Worked Example: Single Substitutions in a Helical Minibinder Against a Phage Protein Kinase

The target was a serine/threonine protein kinase from Caudoviricetes, the tailed bacteriophages, and the sequence shown may be only one domain of it. Such enzymes transfer phosphate to serine or threonine side chains.

Target sequence: MTNAARWFSNALGPSFESGLQRELLEFICGDRLGAGMSREVFRFALDDRFVVKFEPLEHHFQNIEEFTVWQNVEHTRFAKWFAPCKAISGCGRIMLQQYAEPLAAIALPAEVPAFFTDLKPGNWGRIGKQPVACDYGRTLLISRGLSNKMRKADWT

The binder was a 75-residue minibinder built from helices.

Starting binder sequence: SDEEERKAGEDTVNFVEQGLAELGLPASDPRFKEAVARLKAIARRYDPAYANLTPEQVLEFAKDPDKEEEWLASQ

Computed backbone of the complex, before any changes:
Amino acid sequence: MTNAARWFSNALGPSFESGLQRELLEFICGDRLGAGMSREVFRFALDDRFVVKFEPLEHHFQNIEEFTVWQNVEHTRFAKWFAPCKAISGCGRIMLQQYAEPLAAIALPAEVPAFFTDLKPGNWGRIGKQPVACDYGRTLLISRGLSNKMRKADWT
Amino acid sequence: SDEEERKAGEDTVNFVEQGLAELGLPASDPRFKEAVARLKAIARRYDPAYANLTPEQVLEFAKDPDKEEEWLASQ
């Protein structure tokens, strides 16, 4: 039994998950990789280069916000700074994103685009050699739009 | 189960199909065809239209959309 199947059996409960949705999530989710304030993160069972981000409670909208940021940067030169989002469910509670490997503190970039305004190491990883934001659904981080300006990173 | 449960299941299947397409994986890859068919079969077990079918029959229809469409039209 995978860590995901154990988690869904215990955590979603009847008030939150139907039997159908639980079975489908158990099918597509592999090992549980972690959790944020509103989201659980699992390895995608069908292709382990990706993660499934599940947002169990309504009204948090982190997946929708994150997917929207990706859509705004996807076709710009800044796309390389973001873990790509690949799919989002109609209600927004299930999202597929490229897995970003953990990034050691010494490997954090010394400079980043200036539009990144809240630099927390836990929100960053790497894809290959490229550092990327992998938890970027907070709109305040990019509220002023994109610019070519770089800044010295003040990691907190 | 109610219509909300059925819709949530269809939403999840569509999510997986969109994700696989975005990954650029070949449509002929048997891993993805089989995985999508199994996912659809799970969702169909909760659909009243399929209530009288065995799990094997449901999976067969999930693998053969033309055959499934003919069967649905005959109901």
């Amino acid at each position: 039994m995978t860590n995901a199947a154990r988690w869904f059996s215990n955590a979603l409960g009847p008030s939150f998950e139907s039997g159908l949705q639980r079975e489908l999530l158990e099918f597509i989710c592999g090992d549980r990789l972690g959790a944020g304030m509103s989201r659980e993160v699992f390895r995608f069972a069908l292709d382990d280069r990706f993660v499934v981000k599940f947002e169990p409670l309504e009204h948090h909208f982190q997946n929708i916000e994150e997917f929207t940021v990706w859509q705004n940067v996807e076709h710009t030169r800044f796309a390389k700074w973001f873990a790509p989002c690949k799919a989002i469910s109609g209600c927004g509670r299930i999202m597929l994103q490229q897995y970003a490997e953990p990034l050691a503190a010494i490997a954090l970039p010394a400079e980043v685009p200036a539009f990144f305004t809240d630099l927390k190491p836990g929100n960053w990883g790497r894809i290959g050699k490229q550092p990327v934001a992998c938890d970027y659904g907070r709109t305040l981080l990019i509220s002023r739009g994109l610019s070519n300006k770089m800044r010295k990173a003040d990691w907190t | 189960s109610d219509e909300e449960e059925r819709k949530a299941g269809e939403d999840t299947v569509n999510f997986v199909e969109q994700g696989l397409a975005e990954l650029g994986l070949p449509a002929s890859d048997p891993r993805f065809k089989e995985a999508v068919a199994r996912l659809k079969a799970i969702a169909r077990r909760y659909d009243p239209a399929y209530a009288n079918l065995t799990p094997e029959q449901v999976l067969e229809f999930a693998k053969d959309p033309d055959k499934e469409e003919e069967w649905l039209a005959s109901q």

The site combined a target helix running from E17 to I28 with strands and loops nearby. Much of it was greasy: L20, L24, F27 and I28 on the helix, and A87, I88, I94, M95 and L96 on the strands. Charged residues lay among these, including E17, E23, K86 and R49, and the loop residues S89, G90 and C91 offered backbone groups for hydrogen bonding.

The starting binder met this surface with its first two helices. From helix 1, F15 reached I28, A87, I88, S89, I94, M95 and L96 of the target, while D11 hydrogen-bonded to the backbone of G90 and C91. From helix 2, I42 packed against E23, L24 and F27, R45 formed a salt bridge with E23, and R38 lay against F27.

Every structure and every verdict on binding below was computed, and nothing was measured. Each candidate carried one substitution and was compared with the baseline, the best design up to that point.

1. The first candidate carried A8P, in helix 1 of the binder. With A8P, the binder was predicted to bind the target about as tightly as before, so the baseline stayed as it was. A8 only grazed Q21 of the target, and P8 did the same. Elsewhere, binder E5 lost its packing on target L20 and its side chain's hydrogen bond to that residue's backbone. A position with so little contact probably had little to lose.

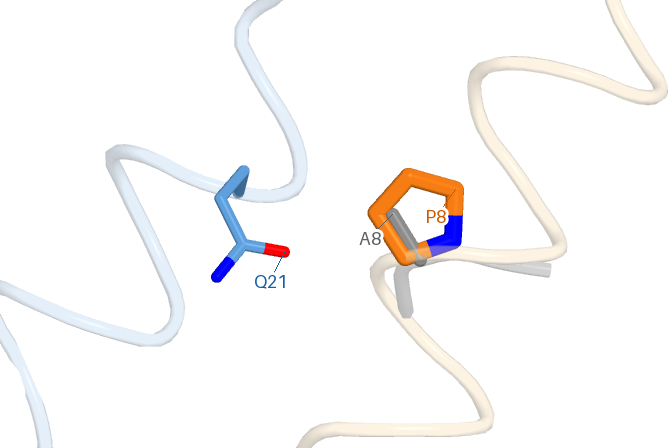
Close-up of A8P beside target residue Q21, with the old side chain in gray, the new one in orange and the target in blue. Dashes in these pictures mark polar contacts in a single prediction; the text counts only contacts that most of the models share.

2. The next candidate carried I42F, in helix 2. For this binder, I42F was predicted to hinder binding, and the baseline was kept. I42 had packed against E23, L24 and F27 of the target. With phenylalanine there, the complex was not predicted confidently enough for its contacts to be read. Both side chains are greasy, so polarity was not the issue; the larger aromatic ring may simply have fitted this spot less well.

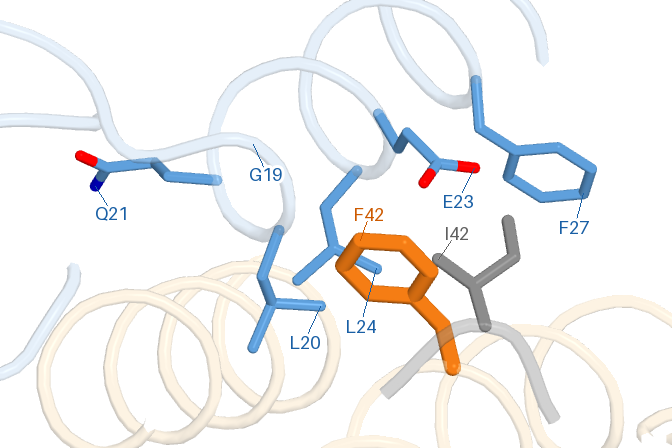
Close-up of I42F, with the variant laid onto the earlier design's pose, near target residues G19, L20, Q21, E23, L24 and F27.

3. This candidate carried D11N, in helix 1. Following D11N, the complex with the target was predicted to be about equally stable, and the baseline did not change. D11 had packed on S89 of the target and hydrogen-bonded to the backbone of G90 and C91. N11 kept only a light touch on S89, and binder residues E5 and V16 also lost contacts, with L20 and I28 respectively. The hydrogen bonds from D11 were therefore probably worth little overall.

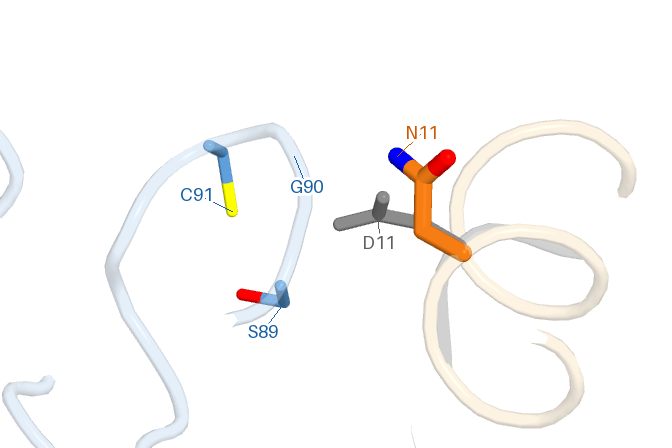
Close-up of D11N near target residues S89, G90 and C91.

4. The same position was tested with D11E, which kept the negative charge on a longer side chain. Regarding the target, the D11E variant was predicted to be about as good a binder as the baseline, which again stayed in place. E11 made only slight contact with S89, G90 and C91, and the hydrogen bonds to the target backbone were gone. As with asparagine, losing them carried no clear predicted cost.

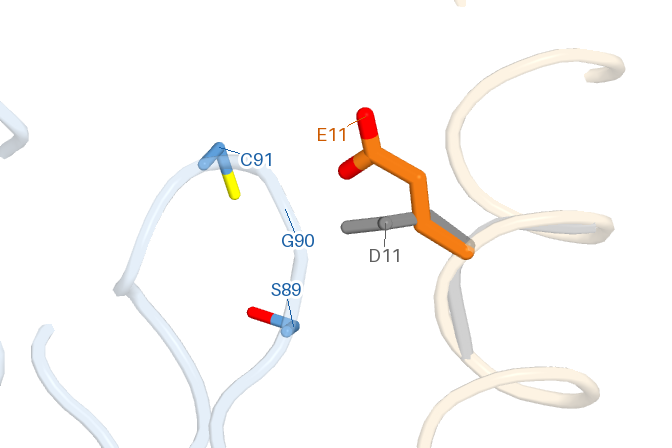
Close-up of D11E near target residues S89, G90 and C91.

5. The next candidate carried F15N, in helix 1. The F15N variant of the binder was predicted to lose affinity by a large margin, and the baseline was retained. F15 had packed against seven target residues: I28, A87, I88, S89, I94, M95 and L96. No reliable pose was predicted for the asparagine variant, so its new contacts are unknown. The likely reason for the loss is that a small polar side chain cannot replace a large aromatic one among so many greasy neighbors.

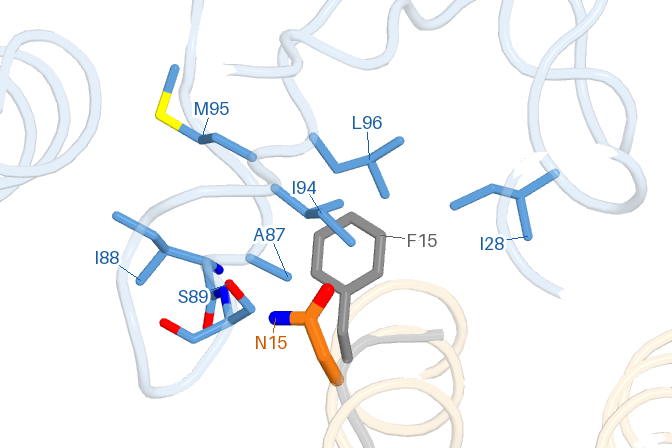
Close-up of F15N near target residues I28, A87, I88, S89, I94, M95 and L96.

6. F15H put a different ring at the same position. The predicted binding outcome for F15H, with the baseline as the point of comparison, was a loss, and the substitution was not carried forward. Here too the pose was too uncertain to show what H15 touched. Histidine is aromatic but more polar than phenylalanine, which suggests that a ring alone was not enough and that this pocket favored a greasy one.

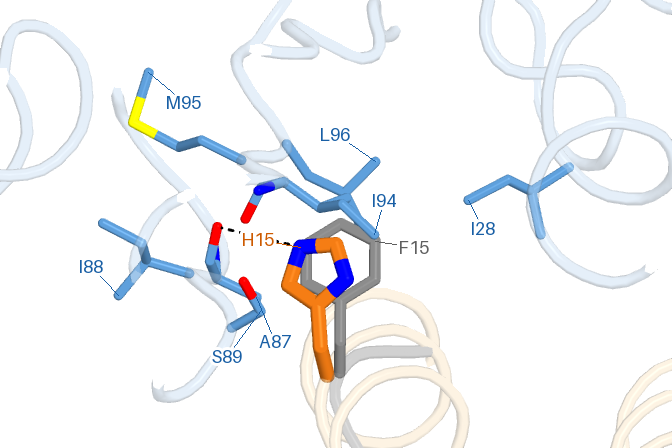
Close-up of F15H near target residues I28, A87, I88, S89, I94, M95 and L96.

7. This candidate carried N14Q, in helix 1, which lengthened a polar side chain by one carbon. With N14Q, the binder was predicted to bind the target much more tightly, and the variant became the new baseline. Neither N14 nor Q14 held a steady contact with the target. Around them, binder E5 exchanged its contacts with L20 for a hydrogen bond to S15, D2 moved against E17 despite their like charges, and L23 left F50. These mixed shifts do not explain so large a gain.

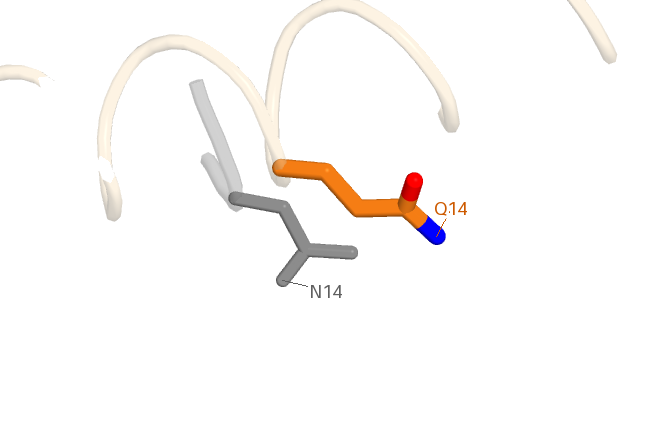
Close-up of N14Q, where no target residue is close enough to be drawn.

8. The next candidate carried R38E, in helix 2, replacing a positive charge with a negative one. For this binder, R38E was predicted to hinder binding severely, and the baseline stood. Both R38 and E38 packed on F27 of the target, so that contact was not what was lost. Binder residues E5 and D11 even gained contacts, with L20 and with S89 and G90, though E5 lost its hydrogen bond to S15. The reversal of charge is the likeliest cause.

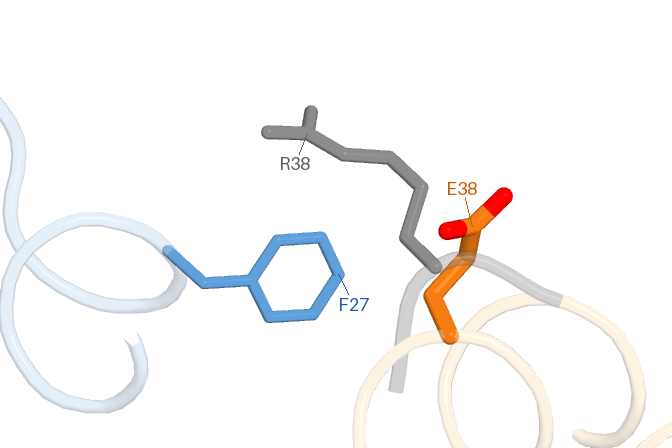
Close-up of R38E near target residue F27.

9. This candidate carried E5D, in helix 1, which shortened an acidic side chain. Following E5D, the complex with the target was predicted to be about equally stable, and the baseline was unchanged. E5 had hydrogen-bonded to S15 of the target and packed on E17 and S18, with its charge close to the like charge of E17. D5 packed on S18 alone and hydrogen-bonded to it through its own backbone. Losing one favorable contact and one unfavorable one may have roughly balanced out.

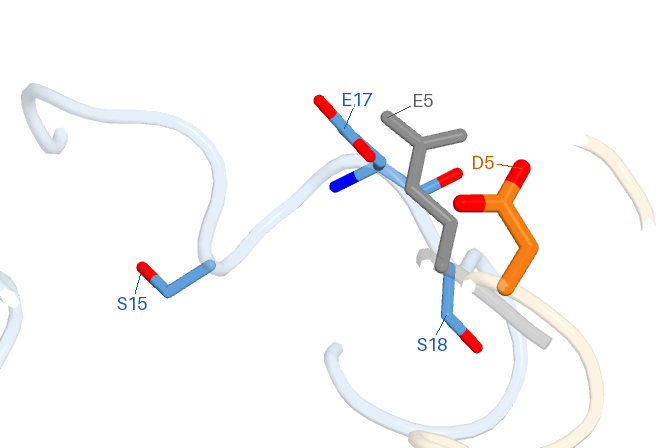
Close-up of E5D near target residues S15, E17 and S18.

10. The next candidate carried K63R, in helix 4, exchanging one positively charged side chain for another. Regarding the target, the K63R variant was predicted to be a better binder than the baseline, and it took over as the new one. Neither K63 nor R63 held a steady contact with the target, and no contact elsewhere changed. The interface therefore offers no explanation for the gain.

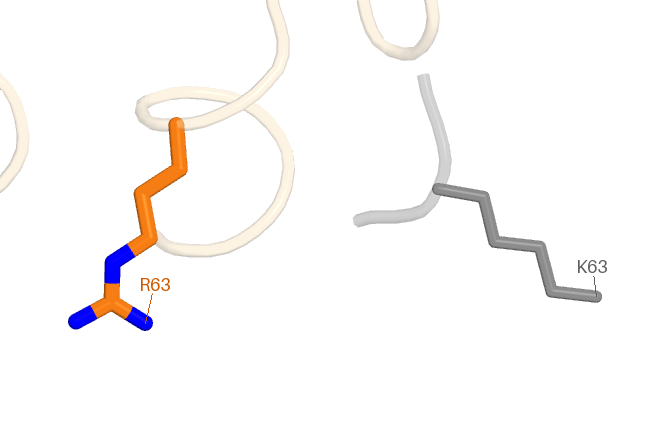
Close-up of K63R, with the old binder laid onto the new pose and no target residue close enough to be drawn.

11. This candidate carried D47N, in the loop after helix 2, which removed a negative charge. The D47N variant of the binder was predicted to gain affinity, and it became the baseline. Residue 47 of the binder had no steady contact with the target before or after. Elsewhere, binder L20 came to pack on target L46, and the backbone of binder E22 hydrogen-bonded to R49, while D2 lost E17 and T12 lost I94. The new contacts may have helped, but their link to a distant loop is unclear.

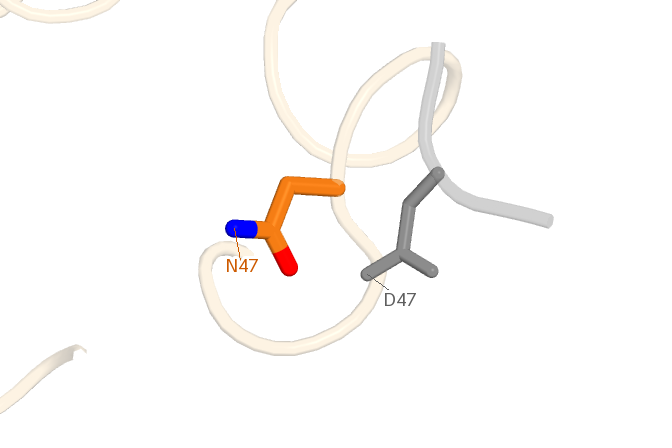
Close-up of D47N, where no target residue is close enough to be drawn.

12. F15N was tried again, now in the improved background. The predicted binding outcome for F15N, with the baseline as the point of comparison, was once more a large loss, and the baseline held. F15 still packed on I28, A87, I88, S89, I94, M95 and L96 of the target, and the asparagine variant again gave no trustworthy pose. The gains made elsewhere did not make up for placing a polar side chain here.

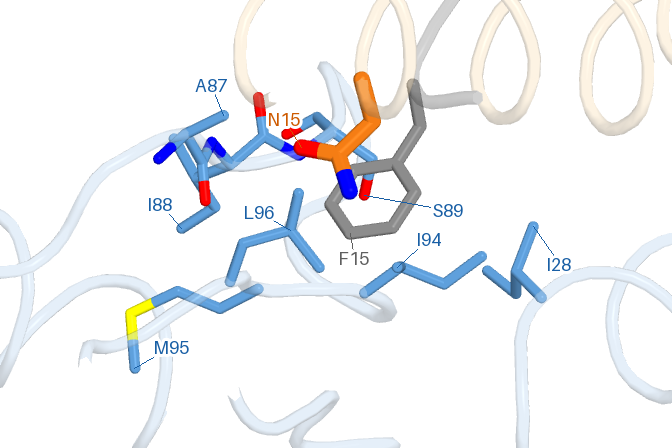
Close-up of F15N in the later background, near target residues I28, A87, I88, S89, I94, M95 and L96.

13. This candidate carried R38N, in helix 2, leaving a shorter, uncharged side chain. With R38N, the binder was predicted to bind the target much less tightly, and the baseline was kept. N38 still packed on target F27. Binder V13 and V16 lost L24, and L20 lost L46, while L23 gained F50 and L39 gained F27. Because a neutral residue failed as the acidic one had, the trouble was probably the missing positive charge and not only the presence of a negative one.

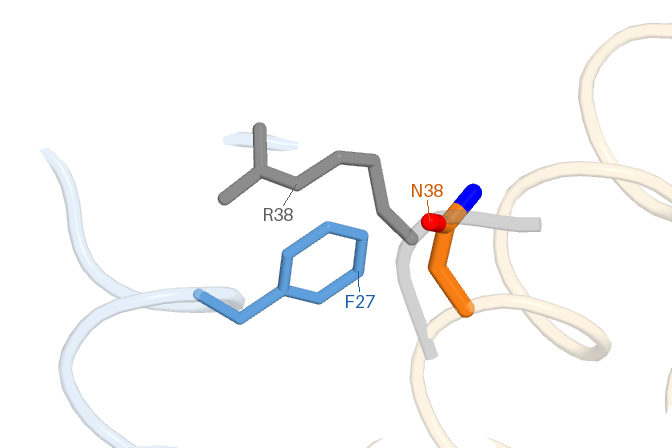
Close-up of R38N near target residue F27.

14. The next candidate carried D2Y, near the start of helix 1. For this binder, D2Y was predicted to hinder binding, and the baseline remained. D2 had no steady contact with the target, whereas Y2 packed on E17. Binder T12 also gained I94, but L20 lost L46, and the backbone hydrogen bond to R49 passed from E22 to L23. Added contact clearly did not guarantee a better prediction; a bulky ring against an acidic side chain may be a poor match.

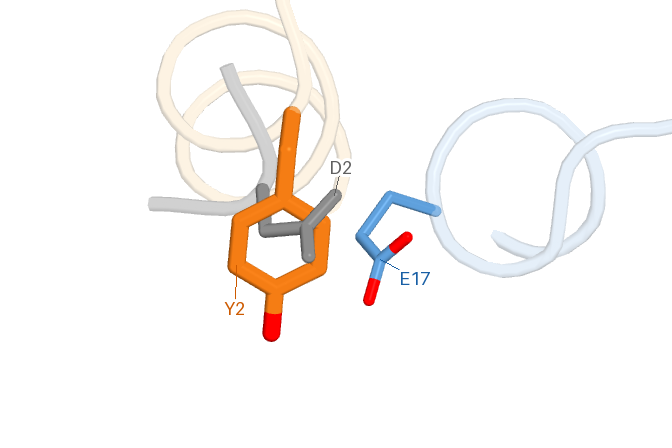
Close-up of D2Y near target residue E17.

15. This candidate carried R45Q, in helix 2, replacing a positive charge with a neutral polar group. Following R45Q, the complex with the target was predicted to be much less stable, and the baseline was retained. R45 had formed a salt bridge with E23 of the target, while Q45 held no steady contact. Glutamine has no charge with which to answer the glutamate, so the lost salt bridge is the probable cause, although several contacts elsewhere shifted too.

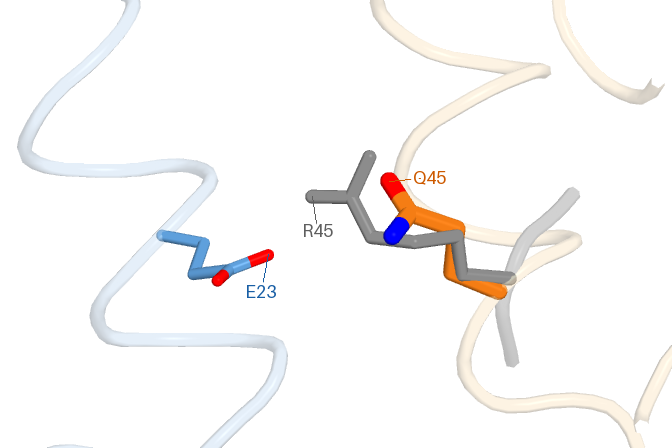
Close-up of R45Q near target residue E23.

16. The next candidate carried E5L, in helix 1, replacing an acidic side chain with a greasy one. Regarding the target, the E5L variant was predicted to be a worse binder than the baseline, which was left unchanged. E5 had touched E17 and S18 of the target only lightly, and L5 packed on E17. A greasy side chain gains little from a charged partner, which may be why the closer contact brought no benefit. Binder L20 also lost its packing on L46.

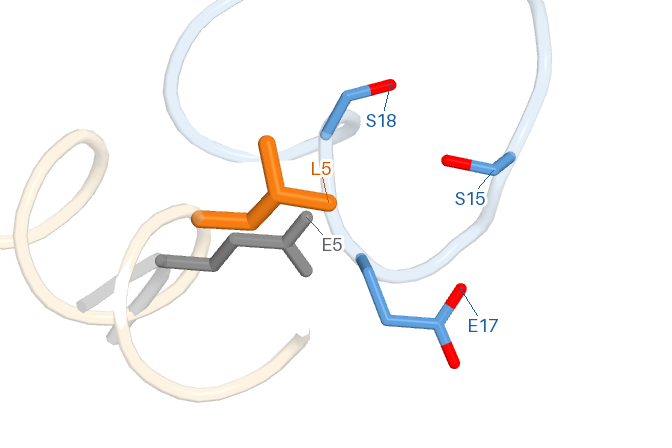
Close-up of E5L near target residues S15, E17 and S18.

17. This candidate carried D11Q, in helix 1, a longer and uncharged replacement. The D11Q variant of the binder was predicted to keep its affinity, more or less, and the baseline did not move. D11 by now only grazed G90 and C91 of the target, and Q11 packed on G90. The backbone of binder E5 gained a hydrogen bond to S18, while that of E22 lost its bond to R49. Like N11 and E11 before it, Q11 suggests that this position tolerates a range of polar side chains.

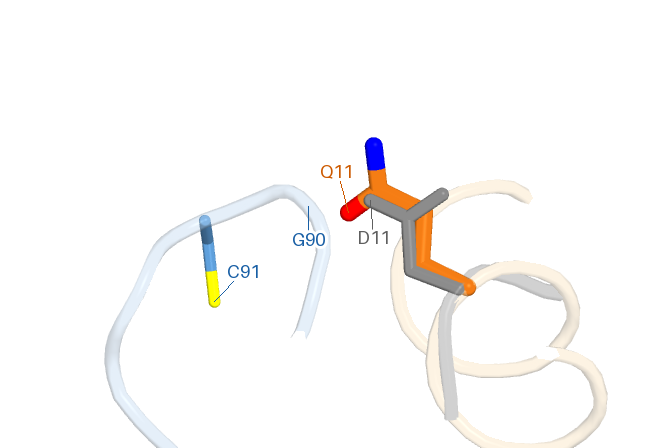
Close-up of D11Q near target residues G90 and C91.

18. This candidate carried R38K, in helix 2, which kept the positive charge on a different side chain. The predicted binding outcome for R38K, with the baseline as the point of comparison, was roughly a wash, and the baseline stayed. K38 packed on F27 of the target just as R38 had, and no other contact changed. Set beside the failures of glutamate and asparagine, this supports the inference that a positive charge was what the position needed.

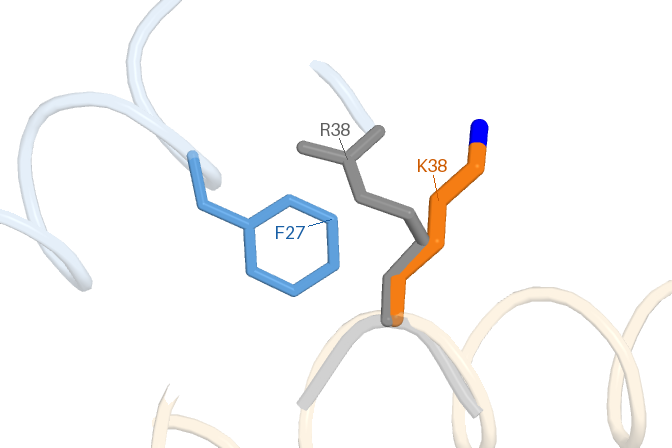
Close-up of R38K near target residue F27.

The best design overall was therefore the one reached with candidate 11, which combined N14Q, K63R and D47N. It was predicted to bind far better than the starting binder, with a confidently modelled interface.

Final binder sequence: SDEEERKAGEDTVQFVEQGLAELGLPASDPRFKEAVARLKAIARRYNPAYANLTPEQVLEFARDPDKEEEWLASQ

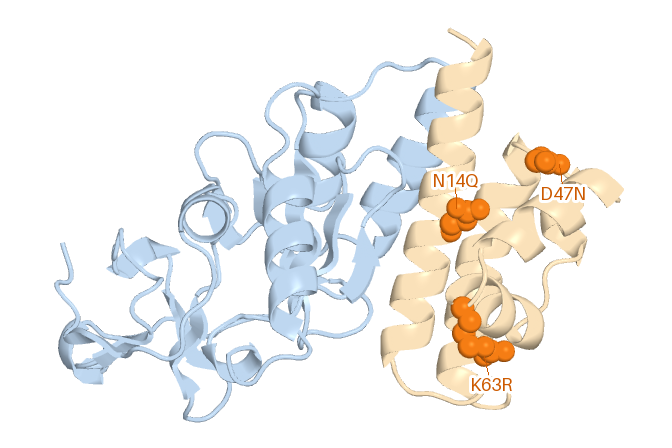
The whole final complex, with the target in pale blue, the binder in pale orange and the side chains that differ from the start as orange spheres.

What this target wants from a binder, as far as the predictions show, is a greasy core flanked by positive charge. At position 15, they favor phenylalanine, which packs among I28, A87, I88, I94, M95 and L96 of the target; asparagine failed badly there twice, and histidine also fell short. At position 42, they favor isoleucine against L24 and F27, and the bulkier phenylalanine did worse.

Helix 2 should also carry positive charge. Arginine at position 45 pairs with target E23, and neutral glutamine was a poor substitute. Position 38, beside F27, accepted arginine or lysine but neither glutamate nor asparagine, even though all four touched the same target residue. Contact alone is thus a weak guide, and the character of the side chain matters as well.

Other positions are more forgiving. Position 11, near S89, G90 and C91, accepted aspartate, asparagine, glutamate and glutamine about equally. Position 5, near E17 and S18, accepted either acidic residue but not leucine. Together with the setback from tyrosine at position 2, this advises against placing greasy or bulky aromatic side chains against E17.

Finally, the three substitutions that raised the prediction, N14Q, K63R and D47N, all lay at positions without steady target contact. Each was tested singly on the baseline of its time, so each gain belongs to its own substitution in that background, but the contacts do not firmly explain any of them. The predictions favor preserving the greasy core and the positive charges of helix 2, then exploring positions outside the interface, with the reasons for any gain there held loosely.